Researcher: The target is a putative beta-lactamase-inhibitor-like PepSY-like domain-containing protein from Cesiribacter: MMKSSMLLLSVLFLSAFSCQDELAQKDVPEPVVAGLAATFPEASQVEWEKEGDNYEAEFMLNSLEHEALLNASGSVLKYKHELAVPDLPEAVAAAIQQHYPDRQISDPEKLHQEDQMYYQVELENESEEIKLVFAENGQEQKEAVYWD

The starting antibody Fv, numbered sequentially along each chain, is: VH: EVQLQQSGPELVQPGASVKISCKTSGYTLTSSGMHWVKQSHGKSLEWIGGIYLRIDAISYKQSFKDKATLTVDKSSSTAYMELNSLTSEDSAVYYCATSDMDYWGQGTLVTVSA VL: DILLTQSPAILSVSPGERVSFSCRASQSELISIHWFQQRINGSPRLLIEYMKFRGSGIPSRFSGSGSGTDFTLTINSVESEDIADYYCQQSYDYRYTFGSGTKLEIK

Predicted complex (target, then binder):
């Protein structure tokens, strides 16, 4: 009943995955492929990459680019998806304005890791870019490792 | 913070139509979308349909295809659901919810009088 | 459409007890289950997404598990504020389904 609009997600095909690290699906262990499908059954346009002993998947879901990290047994360890800048929590946007007023927000993402939700951003000025992680309440997570 | 503010209660006659609004703030309706959910008194939640604005698509549960019409006014960041040809079975609370259903409106009570 | 059947319809437990809510899907297709809480006179609140990931601000006493057609929400030590109706939910092919619901009562 839906229009074939779901098949017309043309703008979302432009993955930022490194083409040198991309794995063919046949080279991804069966439990890992199955684990992604079990967690995100509507995921499409899946691209795989090896990440140490783990596997990264980039895929489309709900018209948004997603990325997930899975272990070799197929458990999803963390995942994230793109956001528009206005969709950042107000507390996060306010913290950025207060502590980094001369920088522009780029590439905001919503991240689910360690049973908590976080927000990742890149903040740019004319000469440099910094990558930061925030809790929903706007508290910067200085000990967190940014997931590129 | 994301807020979804729904229009107030409606008392209507059978056969009439009603249009429920869901005004958003802190939520980019144009890059996301909106779901609508029905809950009859003392009963389960029932998904009516969703409008997916990023891909310009609308999906309805089959039983609501001829009952509900979903629209959006992008300039006012407001989603709407119109229910037509109302009967007593349409008496319920109706909710709007964000695309991942992590934020919900407060609900709109529709009562169809006999 | 996928039918989600929750059992039992009512759970009645004492404070501090562990409780589990069951959700069974009518199809063996791969599906992802989300869990919602609805307190009396309240709107639904997301508890768990994608079977096991807690929503924003959800206490650690809530956890989710399951795969295939059988899914479980667990509260490991029930508190009085947990009195509510609980629903499982899924999407498949851009159509969403809620389960029948389970009411939690505190003795």
């Amino acid at each position: 009943m839906m229009k074939s609009s779901m098949l017309l997600l043309s703008v979302l095909f432009l993955s930022a995955f490194s083409c040198q690290d991309e794995l063919a699906q046949k080279d991804v262990p069966e439990p890992v492929v199955a684990g992604l499908a079990a967690t995100f059954p509507e995921a499409s346009q899946v691209e795989w990459e090896k990440e140490g002993d783990n596997y990264e998947a980039e895929f489309m879901l709900n018209s948004l680019e997603h990325e997930a990290l899975l272990n070799a047994s197929g458990s999803v360890l963390k995942y994230k998806h793109e956001l528009a800048v206005p969709d950042l929590p107000e507390a996060v946007a306010a913290a950025i304005q207060q502590h980094y007023p001369d920088r522009q927000i780029s590439d905001p993402e919503k991240l689910h890791q360690e049973d908590q939700m976080y927000y990742q951003v890149e903040l740019e000025n004319e000469s440099e870019e910094i990558k930061l992680v925030f809790a929903e309440n706007g508290q910067e997570q200085k000990e967190a490792v940014y997931w590129d | 913070e994301v807020q979804l503010q729904q229009s107030g209660p409606e008392l209507v006659q059978p056969g009439a139509s009603v249009k429920i609004s869901c005004k958003t703030s802190g939520y980019t309706l144009t890059s996301s979308g909106m779901h609508w959910v029905k809950q009859s008194h003392g009963k389960s939640l029932e998904w009516i349909g969703g409008i997916y604005l990023r891909i310009d698509a609308i999906s309805y549960k089959q039983s609501f295809k001829d009952k509900a019409t979903l629209t959006v006014d992008k300039s006012s960041s407001t989603a709407y659901m119109e229910l037509n040809s109302l009967t007593s079975e349409d008496s319920a609370v109706y909710y709007c919810a964000t695309s991942d259903m992590d934020y919900w409106g407060q609900g709109t009570l529709v009562t169809v009088s006999a | 459409d996928i039918l989600l059947t929750q059992s039992p319809a009512i759970l009645s437990v004492s404070p501090g007890e562990r409780v589990s809510f069951s959700c069974r899907a009518s199809q063996s297709e791969l599906i992802s289950i989300h869990w919602f809480q609805q307190r009396i006179n309240g709107s639904p609140r997301l508890l768990i997404e994608y079977m096991k990931f807690r929503g924003s601000g959800i206490p650690s006493r809530f956890s989710g598990s399951g795969s295939g057609t059988d899914f479980t929400l667990t509260i490991n030590s029930v508190e009085s504020e947990d009195i509510a109706d609980y629903y499982c939910q899924q999407s498949y092919d851009y159509r969403y389904t809620f389960g029948s619901g389970t009411k939690l009562e505190i003795k």

Modeller: All structures and binding effects here are computed predictions, not measurements.

Researcher: What would you expect VH Y103->F with VL S56->E to do to binding?

Modeller: Probably weaken it, so the start remains the baseline. Both original residues hydrogen-bond to target E136, and the variant has no reliable pose. Phenylalanine lacks the hydroxyl and glutamate brings like charge, so either could be responsible.

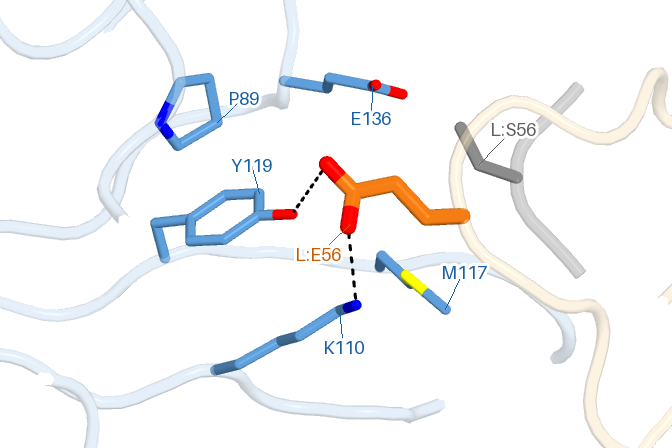
VL S56->E (old side chain gray, new orange) is shown with target K110, M117 and E136 in blue. Throughout, dashed lines are the polar contacts of just the one model drawn; the text counts only contacts that most of the models share.

Researcher: If the baseline acquires VH S32->P and VL G55->H, which way does binding move?

Modeller: Upward in the predictions, making this the baseline. VL G55 only grazes target M117, whereas histidine packs against it, plausibly filling spare room. VH P32 gains a slight contact with target D87, while VH T28 trades hydrogen bonds to D87 for packing on target P86. Neither mutation can take sole credit.

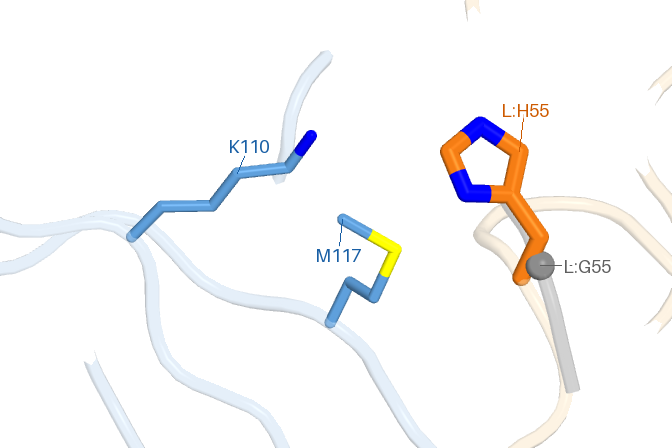
VL G55->H is shown with target K110 and M117.

Researcher: What do VH G26->M and VL F53->A, Y92->I and D93->E do to affinity?

Modeller: They raise predicted affinity, and all carry forward. VH M26 packs against target E90, which glycine hardly reaches. VL A53 lets go of target V76 but keeps Y79 and H112. VL I92 brushes target E42 as tyrosine did. VL E93 gives up a backbone hydrogen bond to E42 but also stops crowding it with negative charge, which may help. The pose shifts too, blurring the cause.

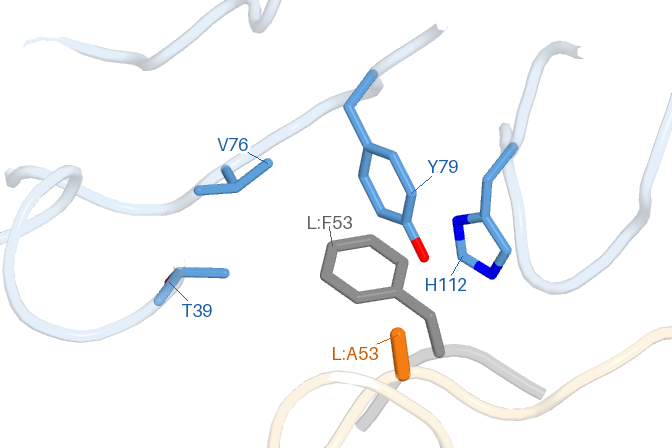
VL F53->A is shown with target V76, Y79 and H112.

Researcher: What would you expect from VH Y103->N with VL S32->H?

Modeller: Much weaker predicted binding, so the baseline stays. VH Y103 packs and hydrogen-bonds with target E136, which asparagine may be too short to reach. Histidine could crowd target T39, P41 and E42, which VL S32 skims. Without a dependable pose, both ideas are guesses.

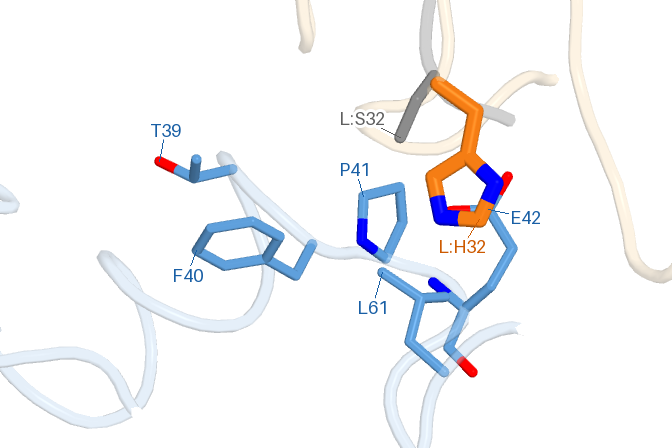
VL S32->H is laid onto the baseline pose near target T39, P41 and E42.

Researcher: Suppose it acquires VH L29->P, S31->D and Y103->H, plus VL Y94->W. Which direction?

Modeller: Sharply downward in the model, with no credible pose, so none is kept. VH L29 has no steady contact, though proline could distort its loop. VH D31 might repel target D87. The tyrosines being replaced also hold hydrogen bonds: VH Y103 to target E136, and VL Y94 to target N62 and S63.

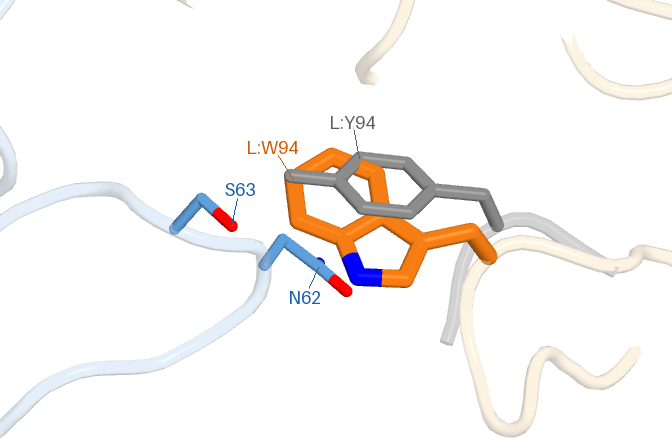
VL Y94->W is laid onto the baseline pose near target N62 and S63.

Researcher: What do VH S31->Y and VL M51->S do to affinity?

Modeller: They lower predicted affinity greatly and are dropped. VH S31 just brushes target D87, where a ring may not fit, and serine may forfeit the packing of VL M51 against target T39. No trustworthy pose emerges to settle it.

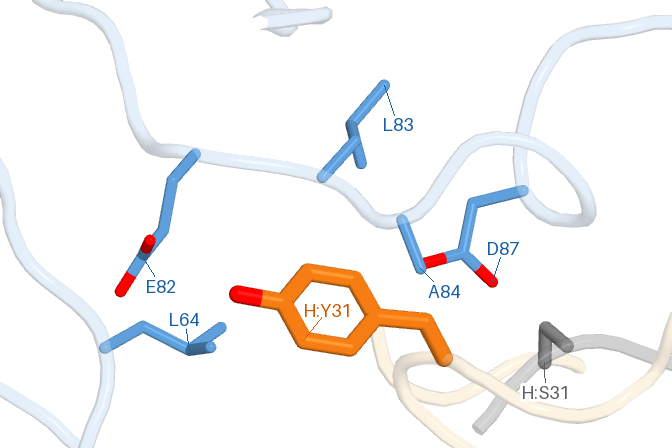
VH S31->Y is laid onto the baseline pose near target E82, A84 and D87.

Researcher: What would you expect from VH T30->N and Y103->N with VL Y50->W and A53->R?

Modeller: Far weaker modelled binding and an unresolved pose, so the baseline stands. VL Y50 rests against target F40, L61 and Y79, and VL A53 against Y79 and H112, where larger side chains might clash. VH T30 only grazes target P86, but the VH Y103 bond to target E136 is again at stake.

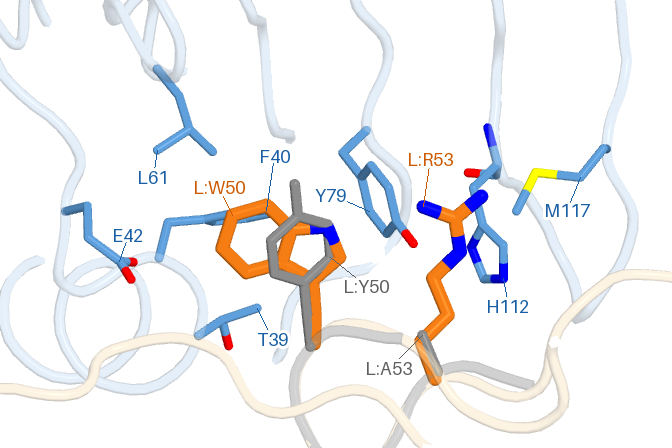
VL Y50->W and A53->R are laid onto the baseline pose near target F40, L61, Y79 and H112.

Researcher: With VH I55->T alone, which way does binding move?

Modeller: It stays about flat in the predictions, and isoleucine is retained. Threonine loses the packing against target S63, and VL Y94 loses its hydrogen bond to the target N62 backbone. Apparently neither contributes much.

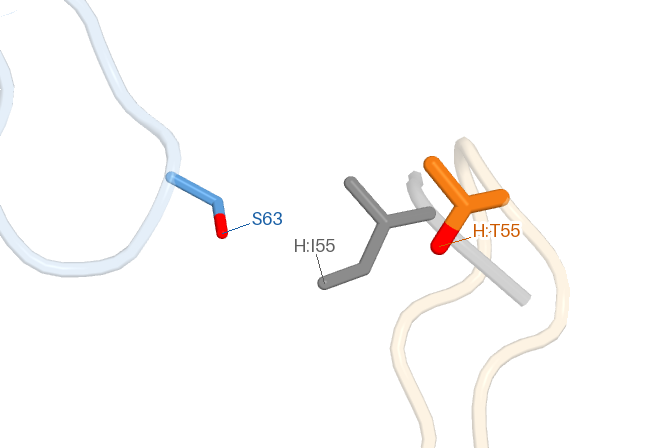
VH I55->T is shown with target S63.

Researcher: What does VL Y94->F do to affinity?

Modeller: It raises predicted affinity and joins the baseline. Tyrosine hydrogen-bonds to target S63 and the N62 backbone, while phenylalanine simply packs against both residues. Only the hydroxyl differs, so its bonds perhaps fail to repay the cost of shedding water.

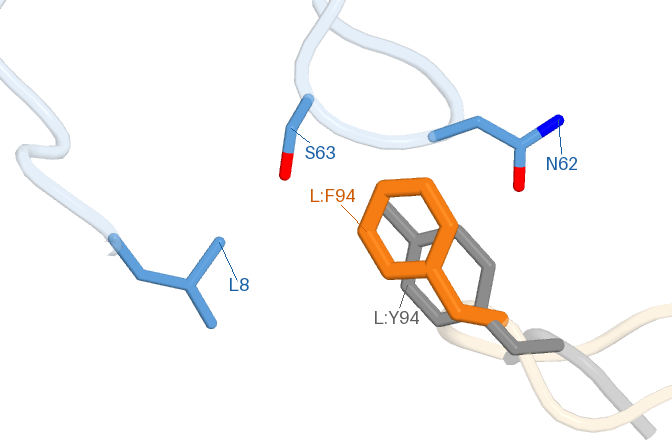
VL Y94->F is shown with target N62 and S63.

Researcher: What would you expect from VH P32->S and D56->G with VL I31->E and I92->G?

Modeller: Much weaker predicted binding, so none carries forward. VH P32 lightly touches target P86 and D87, and VH D56 has no steady contact. Both VL isoleucines skim target E42, which glutamate might repel. Losing proline and adding glycines could also loosen the loops, but the pose is too uncertain to tell.

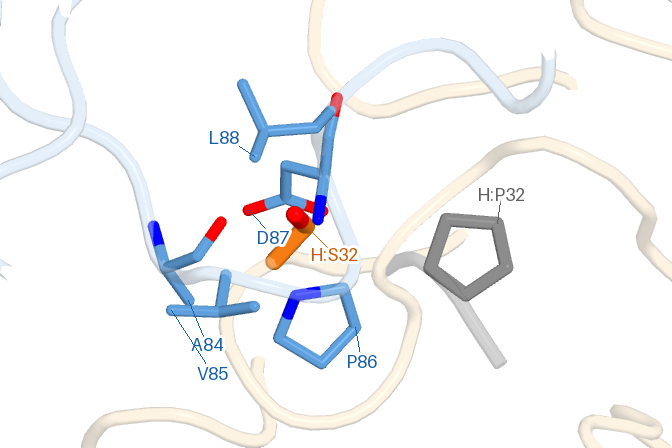
VH P32->S is laid onto the baseline pose near target P86 and D87.

Researcher: If the baseline acquires VH S31->L and S59->F, where does binding go?

Modeller: Downward in the model, so both are discarded. VH L31 grazes target D87 where serine grazed P86, and VH position 59 has no steady contact either way. The pose shifts, adding hydrogen bonds to target S63 and Y119 but losing packing on S63 and E82. That trade may be unfavorable.

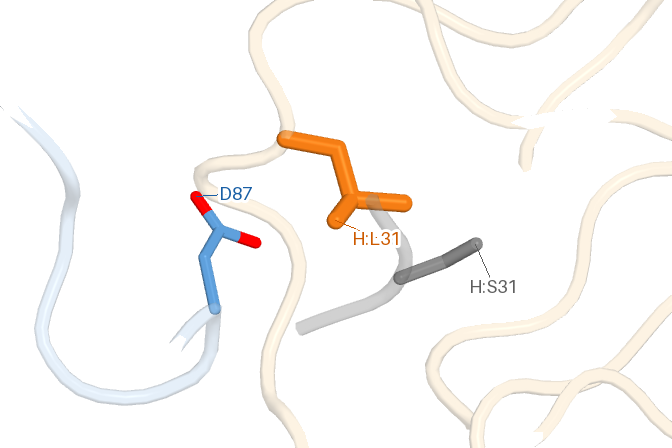
VH S31->L is shown near target D87, with the old binder laid onto the new pose.

Researcher: What do VH D102->E and VL L30->F do to affinity?

Modeller: They lower predicted affinity sharply, and the baseline holds. VH D102 forms a salt bridge with target K110, and VL L30 packs against target P41. Both replacements keep the chemistry but add size, so fit may matter, though no reliable pose confirms it.

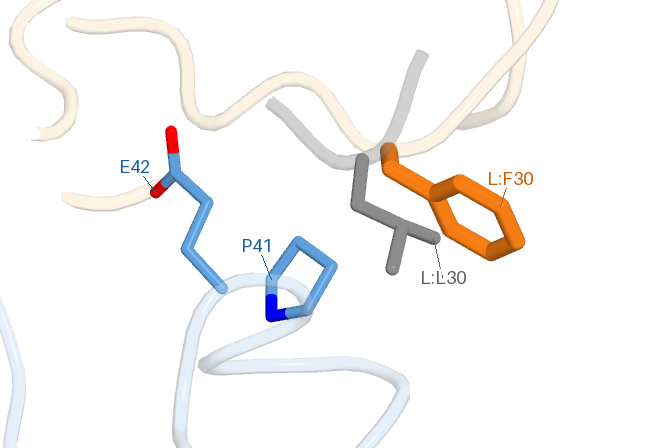
VL L30->F is laid onto the baseline pose near target P41 and E42.

Researcher: What would you expect from VH I58->W with VL M51->W, R54->K and F94->N?

Modeller: Far weaker predicted binding with no convincing pose, so they are set aside. VH I58 has no steady contact, but VL M51 packs on target T39, VL R54 pairs with target D115, and VL F94 covers target N62 and S63. Extra bulk, altered salt-bridge geometry or the missing ring could each hurt.

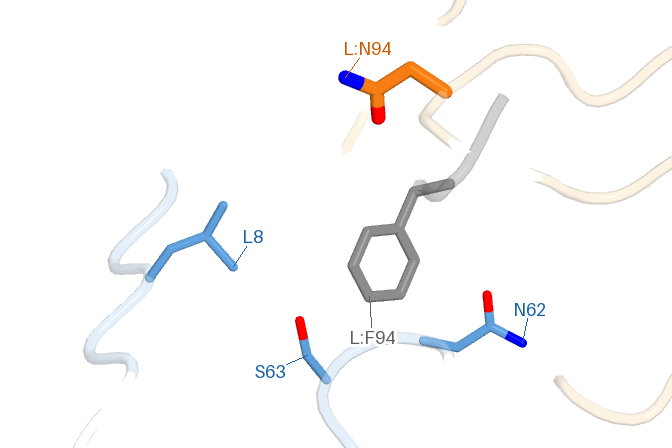
VL F94->N is laid onto the baseline pose near target N62 and S63.

Researcher: Suppose it acquires VH Y27->R and VL Y50->F. Which direction?

Modeller: Upward in the predictions, giving a new baseline. VH position 27 trades packing on target A94 for a backbone hydrogen bond to target E90. VL F50 keeps tyrosine's contacts with target F40, L61 and Y79, a greasy patch that may prefer a ring without a hydroxyl. Either mutation could supply the gain.

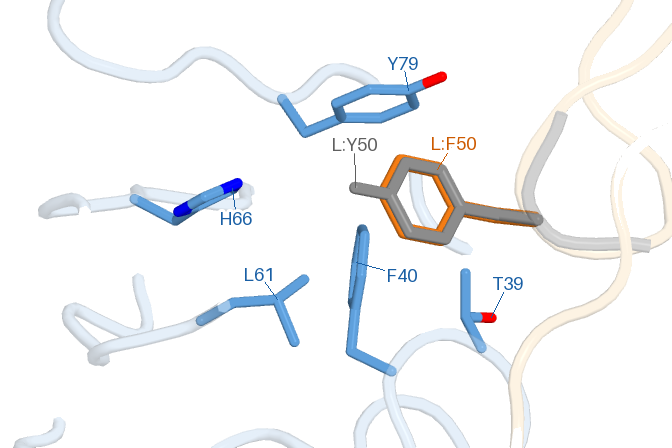
VL Y50->F is shown with target F40, L61 and Y79.

Researcher: What do VL I31->G, F50->Y, A53->F and F94->Y do to affinity?

Modeller: They lower predicted affinity and are not kept. VL G31 and Y50 contact the same residues as before. VL F53 regains target V76 and H112, and VL Y94 hydrogen-bonds to target S63 again. But the pose shifts, and VH loses a hydrogen bond to target D87 and packing on P86 and E82, which may outweigh those additions.

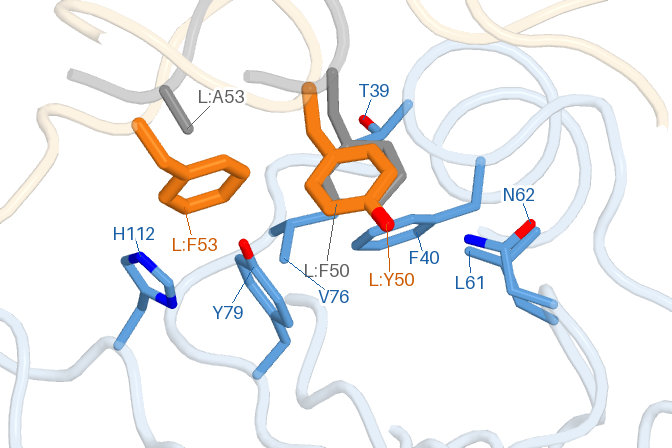
VL F50->Y and A53->F are shown with target F40, L61, V76, Y79 and H112.

Researcher: Which design is best overall?

Modeller: The one carrying VH G26->M, Y27->R and S32->P with VL Y50->F, F53->A, G55->H, Y92->I, D93->E and Y94->F. It has a confident modelled interface and is predicted to bind far better than the start: VH: EVQLQQSGPELVQPGASVKISCKTSMRTLTSPGMHWVKQSHGKSLEWIGGIYLRIDAISYKQSFKDKATLTVDKSSSTAYMELNSLTSEDSAVYYCATSDMDYWGQGTLVTVSA VL: DILLTQSPAILSVSPGERVSFSCRASQSELISIHWFQQRINGSPRLLIEFMKARHSGIPSRFSGSGSGTDFTLTINSVESEDIADYYCQQSIEFRYTFGSGTKLEIK

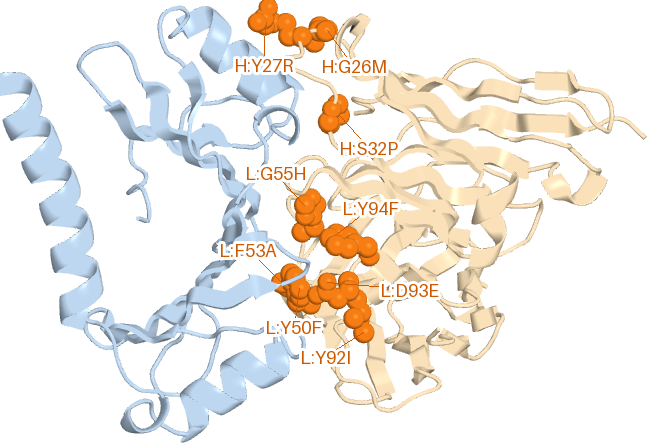
The final complex shows the target in pale blue, the binder in pale orange and the mutated side chains as orange spheres.

Researcher: What does this target want from a binder?

Modeller: The predictions favor phenylalanine at VL 94 against target N62 and S63, the only gain traced to a single mutation. Less directly, they favor phenylalanine at VL 50 against target F40, L61 and Y79, alanine at VL 53 and histidine at VL 55 against target M117. VL L30 and M51 supply nonpolar packing around target T39 and P41, while the first VH loop meets target P86, D87 and E90.

The favored design also pairs charges: VH D100 and D102 with target K110, VH R54 with target E82, and VL R54 with target D115. VH Y103 hydrogen-bonds to target E136, and every design replacing it fares worse, though always alongside other mutations.

With that same caveat, the predictions argue against acids near target E42, D87 and E136, and against added bulk at VH 31 or VL 30, 32, 50 and 51.